# Editing a nanobody against a DeoR-like sensor domain

The target is a protein from Eubacteriales that contains the C-terminal sensor domain of a DeoR-like transcriptional repressor.

Target sequence: MSRFHYDKAFFGASAVDASFGASATREIEAAVKRCVYANVEESYLLADHTKFGKKNLIKYNDVSEYQLIFTDEELETEQKNKVIRQGGRFCE

Starting nanobody (VHH) sequence: QVQLVESGGGVVQAGGSLRLSCAASGSTFRIIRLAWYRQAPGNVRRLVAAIYGLDGMINYEDSVRGRFTISRDNAENTVSLQMNSLKPEDTAIYYCNVIARDTERGRLSNSWGQGTQVTVSS

In silico complex, binder last:
């Protein structure tokens, strides 16, 4: 994993909180995502509406650290605005 | 690692102007995002304005749109926030934030300034 290099990476997430960021339940999952994130030129978040407003134990990224966030049409405007106020940017 | 030096904060009368500046220094880097955030007492830190490195798009928080202007000077590696028509509600600590990738090492850097106080008196 530490020798892995990409121009772009698309990350899934199980929990995305506007203030806490993206988080995982297990340290190995968080560590892998941090390692990939550190070694790519551009990173993107893919998370449907069910993943927002949730926190797991181990943070691995701020929402502002992704070039773009892709979500579905069902994400509530309030949840979206919370992420934007913390510096996240959604794909239009 | 990117080091940030902020300047330009202070006390100003309502309706006045201030210009904040943030100089980024360190190793050679590619900018992913430049931003100013602010934090009023008792509140969370929130985005004021950003320039996105992906496409150069600029975004402003609604309450400052038309009054504040974010700009960058690539030659001097600075980001500035021109704040006009200041209101007491703009009183906050303003933070410079730079997300960049070190071109020599390829590592991501998410750097914050120490903050500069802006106080707008009525």
């Amino acid at each position: 994993m530490s020798r892995f290099h990409y121009d772009k990476a698309f990350f899934g997430a199980s929990a995305v909180d506007a203030s806490f960021g993206a988080s995982a339940t297990r340290e190995i999952e968080a560590a892998v995502k941090r390692c990939v994130y550190a070694n790519v030129e551009e990173s993107y978040l893919l998370a449907d509406h069910t993943k927002f407003g949730k926190k797991n134990l181990i943070k691995y990224n701020d929402v502002s650290e992704y070039q773009l966030i892709f979500t579905d049409e069902e994400l509530e405007t309030e949840q979206k605005n919370k992420v934007i106020r913390q510096g996240g940017r959604f794909c239009e | 690692q990117v080091q940030l030096v902020e300047s330009g904060g202070g006390v100003v009368q309502a309706g006045g102007s201030l210009r904040l500046s943030c100089a980024a220094s360190g190793s050679t880097f590619r900018i992913i995002r430049l931003a100013w955030y602010r934090q009023a007492p008792g509140n969370v830190r929130r985005l004021v304005a950003a320039i996105y490195g992906l496409d150069g798009m600029i975004n402003y928080e609604d309450s400052v749109r038309g009054r504040f202007t974010i700009s960058r000077d690539n030659a001097e590696n600075t980001v500035s926030l021109q704040m006009n028509s200041l209101k007491p509600e703009d009183t906050a600590i303003y933070y410079c934030n730079v997300i960049a990738r070190d071109t020599e090492r390829g590592r991501l850097s998410n750097s914050w300034g120490q903050g500069t106080q802006v106080t707008v008196s009525s």

Residues are numbered sequentially along each chain, not by an antibody scheme. All structures and binding effects here are computed, and only experiments could confirm them.

## The site

The nanobody uses both its framework and its three binding loops, the CDRs. Framework residues Y37, R45 and L47 form hydrogen bonds along a helix end at target R85 and Q86, while framework R46 rests against target R85 despite their like charges.

In CDR1, R30 makes a salt bridge with target E41, and R33 hydrogen bonds to the backbone of target G87. CDR2 gathers around target R89, with Y52 and M57 lying against it and D55 pairing with its charge. In CDR3, I99 and N110 meet target E65 and its neighbors, R101 reaches target V40 and E41, and L108 leans on the target's own Y37.

## Step 1: Y52W

Changing tyrosine to tryptophan in CDR2 is predicted to strengthen binding. The tyrosine rests against target R89, and the tryptophan keeps that contact while reaching target Y66 and Q67. Nearby, binder L54 shifts from target L68 to E42. The broader ring probably covers this patch more fully, and aromatic faces generally suit the flat, charged end of an arginine. The edit is carried forward.

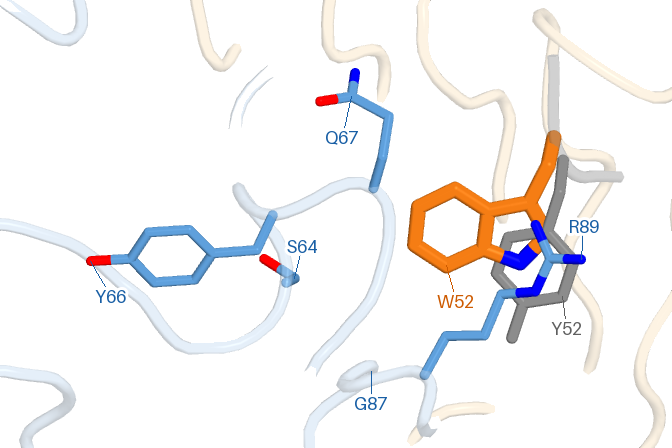
Y52W beside target Y66, Q67 and R89, with the old side chain in gray, the new one in orange and target residues in blue. These views use one predicted model apiece and draw its polar contacts as dashes; the text goes by what most predictions agree on, which may be fewer bonds.

## Step 2: I32Y

Predicted affinity rises with a tyrosine at this CDR1 position. The isoleucine only grazes target Q67, whereas the tyrosine lies along target E41 and hydrogen bonds to both its side chain and its backbone. Binder L108 also gains a backbone hydrogen bond with target A38. A long ring tipped with a hydroxyl seems better matched to this polar loop than a short hydrocarbon branch. The best design so far now carries Y52W+I32Y.

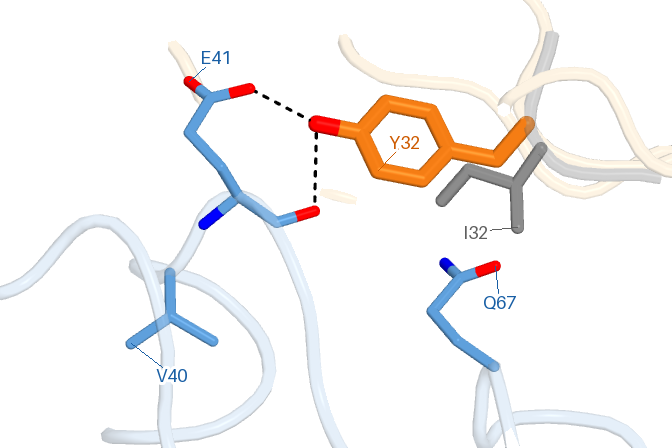
I32Y with target V40, E41 and Q67.

## Step 3: L108K

Replacing this CDR3 leucine with lysine is expected to enhance affinity. Lysine preserves the packing against target Y37 and A38 and the backbone bond to A38, then adds hydrogen bonds to target S43 and the backbone of target V40. Its carbon chain can stand in for leucine while its amino group reaches polar partners farther away.

That gain apparently outweighs the loss of bonds from binder Y32 and R101 to the target backbone at E41 and A38, respectively. The edit is kept, giving Y52W+I32Y+L108K.

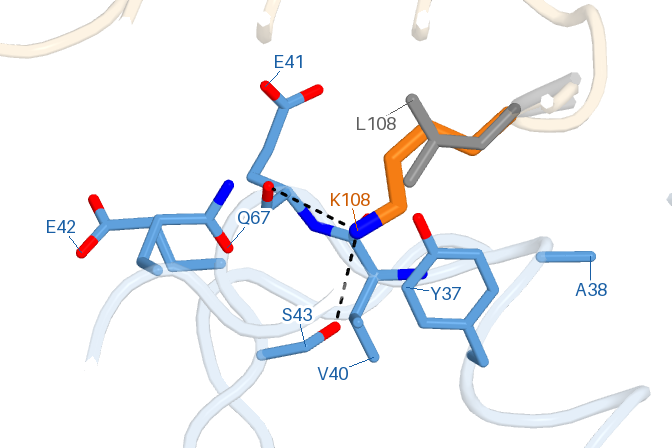
L108K among target Y37, A38, V40 and S43.

## Step 4: Y32H

Histidine in place of the new CDR1 tyrosine leaves predicted affinity about the same. Both rings pack against target E41 and hydrogen bond to it. Histidine also bonds to that residue's backbone, and binder R101 settles against it, without a clear benefit. Either polar ring appears adequate, and Y32 stays.

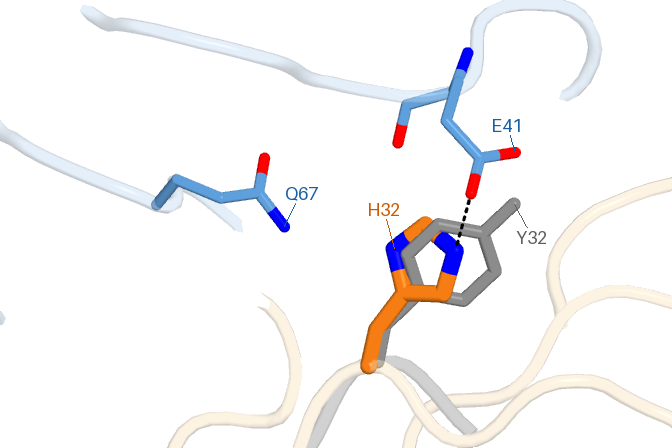
Y32H next to target E41 and Q67.

## Step 5: R33G

With glycine at this CDR1 position, the nanobody is predicted to bind more weakly. The arginine's hydrogen bond to the backbone of target G87 disappears, and glycine makes no lasting contact. CDR2 loosens too, as L54 leaves target E42 and M57 leaves target R89. The cost may therefore come from an empty space or a more flexible backbone, and need not reflect the hydrogen bond itself. R33 is retained.

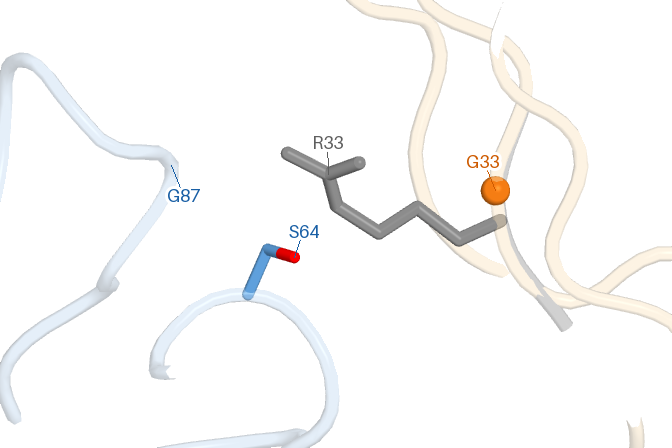
R33G with target S64 and G87.

## Step 6: R30K

Swapping arginine for lysine in CDR1 has little effect on predicted binding. Each forms a salt bridge with target E41, which suggests that a positive charge on a long side chain is enough, whatever the shape of its tip. The best design so far keeps R30.

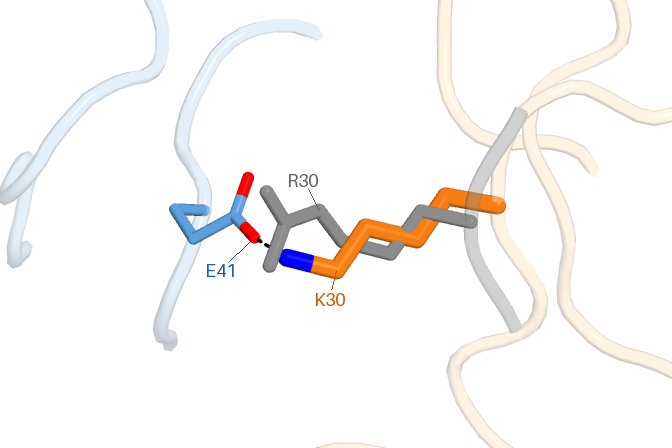
R30K beside target E41.

## Step 7: R107E

Reversing the charge at this CDR3 position is expected to leave affinity essentially unchanged. The arginine only brushes target C35, A38 and N39, and the glutamate brushes the latter two. With no close partner on the target, the sign of the charge seems to matter little. The edit is not kept.

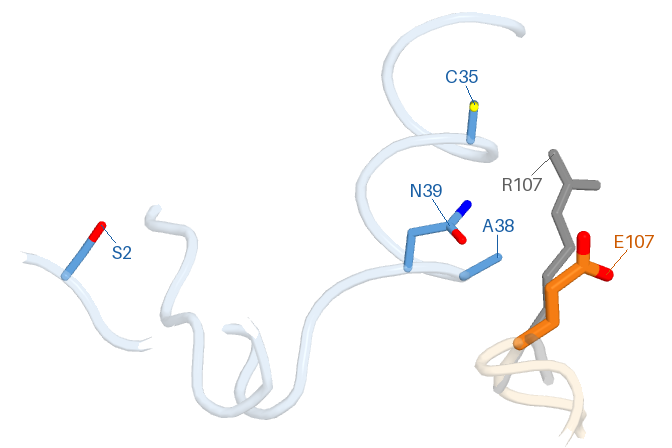
R107E near target C35, A38 and N39.

## Step 8: W52T

Threonine in place of the CDR2 tryptophan is predicted to weaken binding. In the best design so far, W52 lies against target R89, which the short threonine hardly reaches. Together with Y52W, this points to a preference for a broad ring at this position. W52 stays.

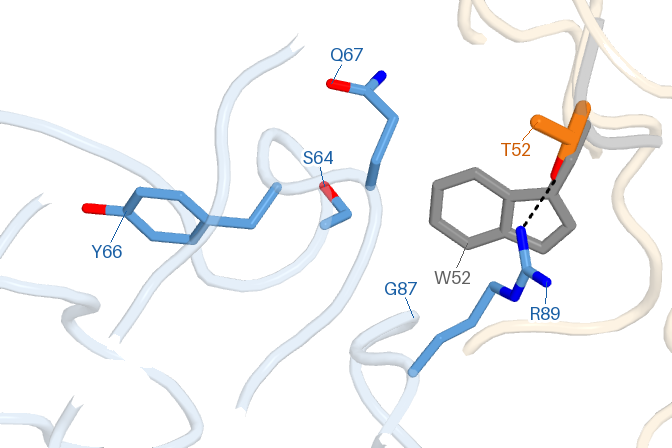
W52T with target Y66, Q67 and R89.

## Step 9: K108F

Predicted affinity falls sharply when this CDR3 lysine becomes phenylalanine. Lysine packs against target Y37 and A38 and hydrogen bonds to target V40 and S43. The variant cannot be placed reliably on the target, so its contacts are unknown. Lost hydrogen bonds may be only part of the cause, since leucine also lacks them yet sits against the helix. The rigid ring might fit poorly where a slimmer chain can lie. K108 is retained.

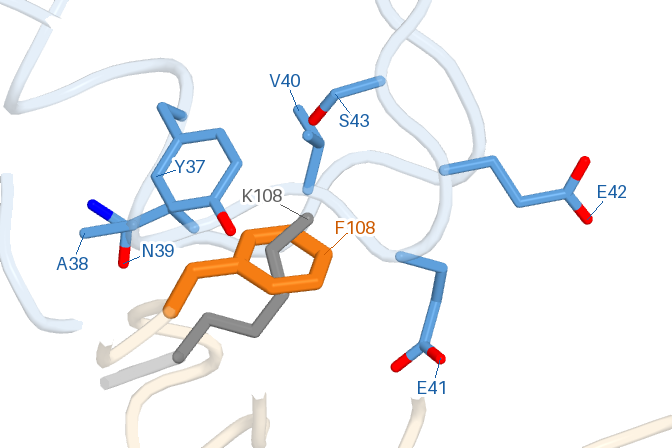
K108F laid onto the earlier design's pose, with target Y37, A38, V40 and S43.

## Step 10: R107S

A serine at this CDR3 position makes no appreciable difference to predicted affinity. The arginine's glancing contacts with target C35, A38 and N39 shrink to a light touch on A38. The long side chain apparently adds little, but shortening it brings no advantage, so R107 remains.

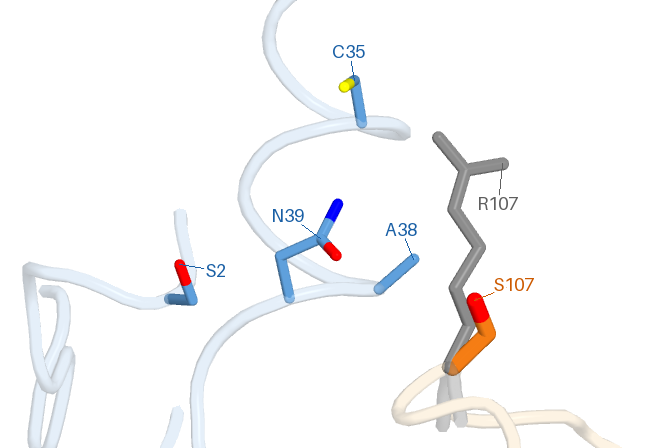
R107S alongside target C35, A38 and N39.

## Step 11: M57Y

The nanobody is predicted to bind about as tightly with tyrosine replacing this CDR2 methionine. Both side chains rest against target R89, and binder W52 picks up a contact with target Q67 in the variant. Another ring may offer little when the tryptophan already covers that arginine. The edit is set aside.

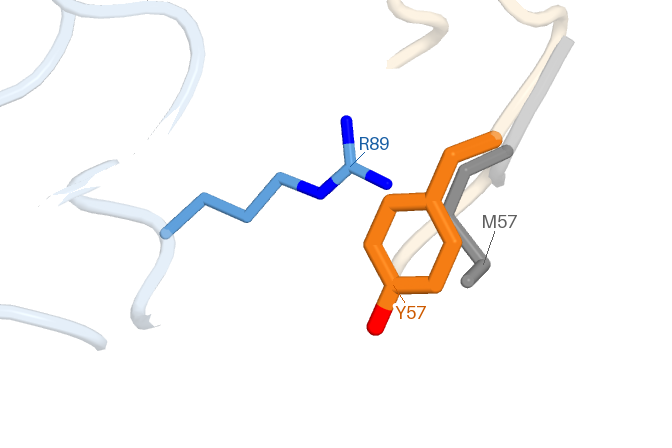
M57Y beside target R89.

## Step 12: R107K

Predicted affinity holds steady when this CDR3 arginine becomes lysine. The charge is preserved, the faint contacts with target A38 and N39 persist, and the one with target C35 drops away. This fits a position on the rim of the interface. R107 stays.

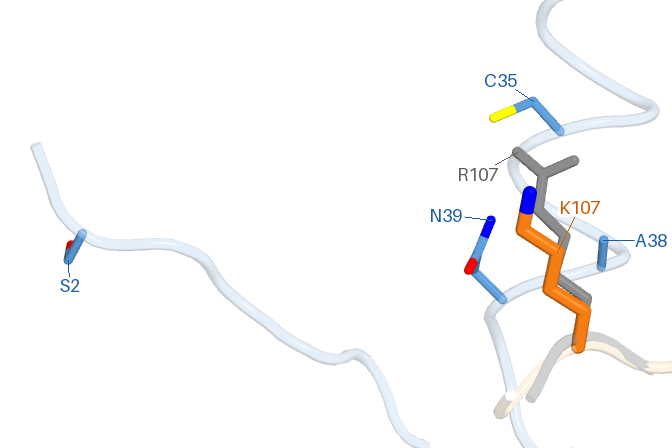
R107K with target C35, A38 and N39.

## Step 13: I99L

Exchanging isoleucine for leucine in CDR3 is predicted to destabilize the complex. Both pack against target E65, so the contacts do not explain the difference. Isoleucine branches closer to the backbone, which might fit the space or support the base of the loop better. Even an edit between isomers can matter, and I99 is retained.

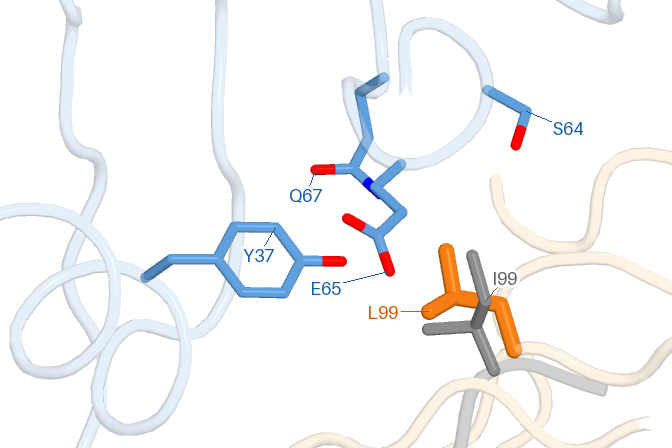
I99L among target Y37, S64, E65 and Q67.

## Step 14: R33P

Proline at this CDR1 position is expected to reduce affinity greatly. The hydrogen bond to the backbone of target G87 is lost, and proline only skims target S64 and Q67. Glycine loses the same bond at a smaller cost, so proline probably adds a problem of its own: its ring constrains the backbone and removes an amide hydrogen, which could distort the loop. The edit is dropped.

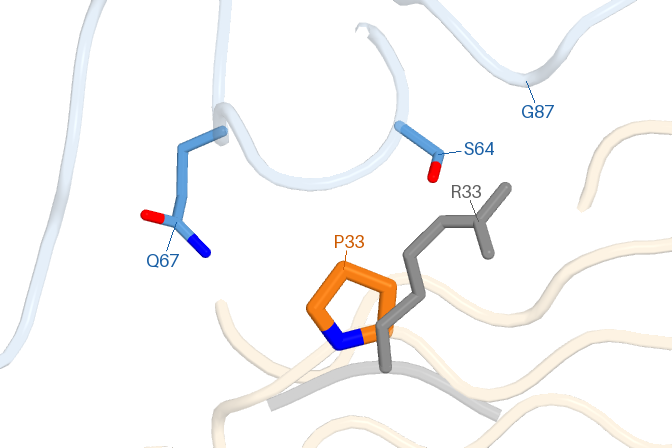
R33P near target S64, Q67 and G87.

## Step 15: D55S

Predicted affinity falls when this CDR2 aspartate becomes serine. Aspartate forms a salt bridge with target R89, while the shorter, neutral serine has no persistent contact with the target. Loss of the charge pair is the likely cause. The best design so far keeps D55.

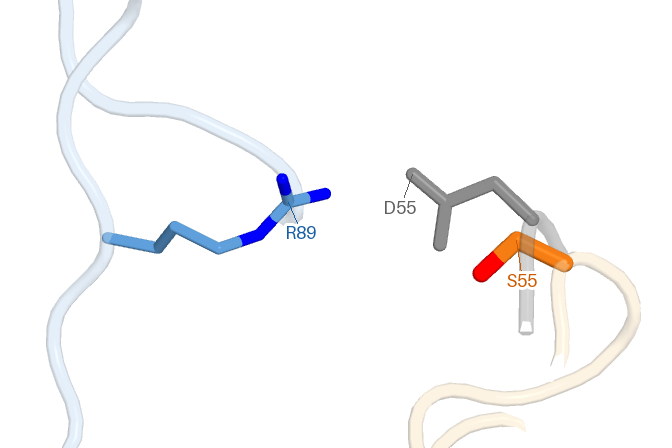
D55S beside target R89.

## Step 16: R105L

Putting leucine in place of this CDR3 arginine is predicted to neither strengthen nor weaken binding appreciably. The arginine just reaches target S2, and leucine finds no regular partner. Binder W52 gains a contact with target Q67, again without evident benefit. Position 105 seems peripheral, and R105 stays.

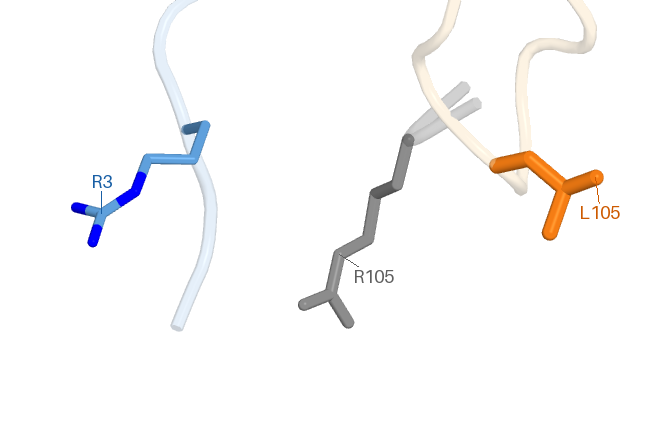
R105L with target R3.

## Step 17: D55N

Converting the CDR2 aspartate to asparagine is predicted to weaken binding severely. The salt bridge with target R89 gives way to a marginal contact. Asparagine is nearly the same size as aspartate but neutral, so this result and D55S both suggest that the charge is what counts. The contacts do not show why asparagine fares worse than serine. D55 is retained.

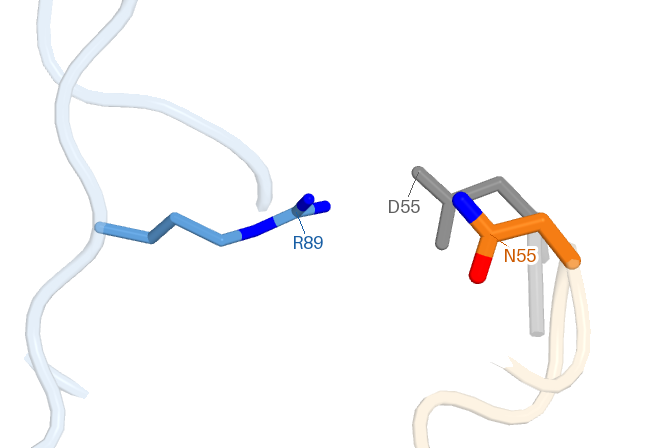
D55N next to target R89.

## Step 18: R107N

Expected affinity is much the same with asparagine at this CDR3 position. Of the arginine's slight contacts with target C35, A38 and N39, only that with A38 remains. Positive, negative and neutral side chains all behave alike here, probably because none engages the target closely. The edit is not carried forward.

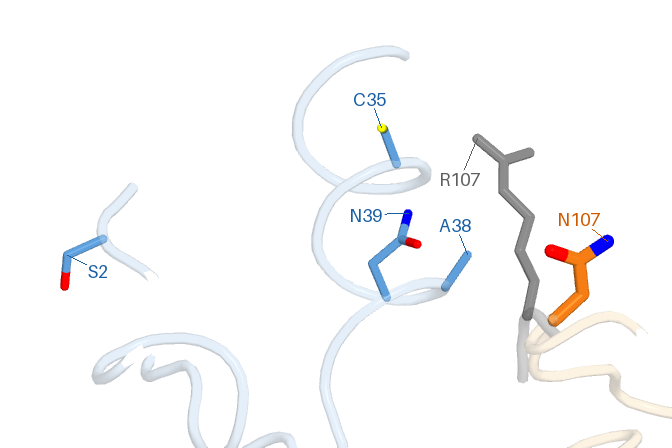
R107N near target C35, A38 and N39.

## Step 19: R33I

Isoleucine in place of this CDR1 arginine leaves the predicted stability of the complex about level. It gives up the hydrogen bond to target G87 and packs against target E65, while binder Y37 shifts its packing from target Q86 to G87. The hydrogen bond thus appears replaceable. Taken with glycine and proline, this suggests that the position needs a substantial side chain that reaches the target without disturbing the backbone. R33 stays.

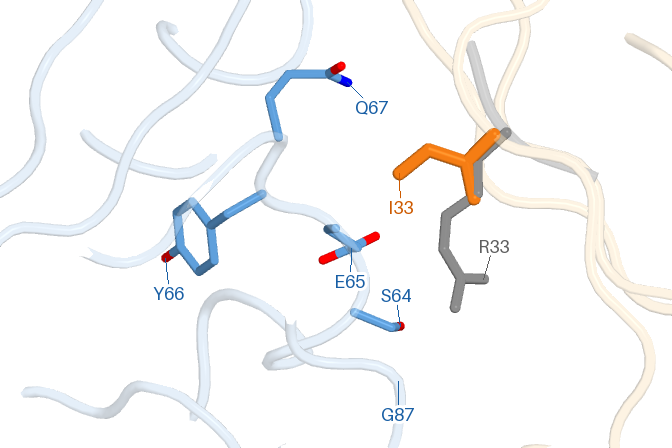
R33I among target S64, E65, Q67 and G87.

## The final design

The best design overall is Y52W+I32Y+L108K, with one edit in each CDR. It is predicted to bind far more tightly than the starting nanobody, and its interface is modelled with confidence.

Final sequence: QVQLVESGGGVVQAGGSLRLSCAASGSTFRIYRLAWYRQAPGNVRRLVAAIWGLDGMINYEDSVRGRFTISRDNAENTVSLQMNSLKPEDTAIYYCNVIARDTERGRKSNSWGQGTQVTVSS

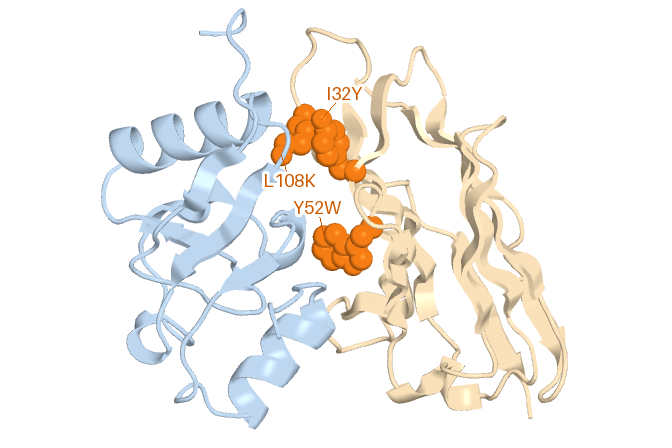
The whole final complex, with the target in pale blue, the binder in pale orange and the Y52W+I32Y+L108K side chains as orange spheres.

## What this target wants from a binder

Around target R89, the predictions favor a broad aromatic ring together with a negative charge, supplied by binder W52 and D55. Methionine and tyrosine serve equally at binder position 57. At target E41, they favor a hydrogen-bonding ring, tyrosine or histidine, at binder position 32, with either arginine or lysine providing the salt bridge from position 30.

In CDR3, the predictions favor lysine at 108, which lies along target Y37 and A38 and reaches the polar groups of target V40 and S43. Against target E65, they prefer isoleucine to leucine at binder position 99. In CDR1, position 33 accepts arginine or isoleucine. The framework contacts and binder R101 and N110 also remain in the interface, though no edit tests them.

The binder edits to avoid, according to the predictions, are neutralizing D55, shrinking W52, placing phenylalanine at 108, and putting glycine or especially proline at 33. Binder positions 105 and 107 tolerate the edits tried but show no predicted gain.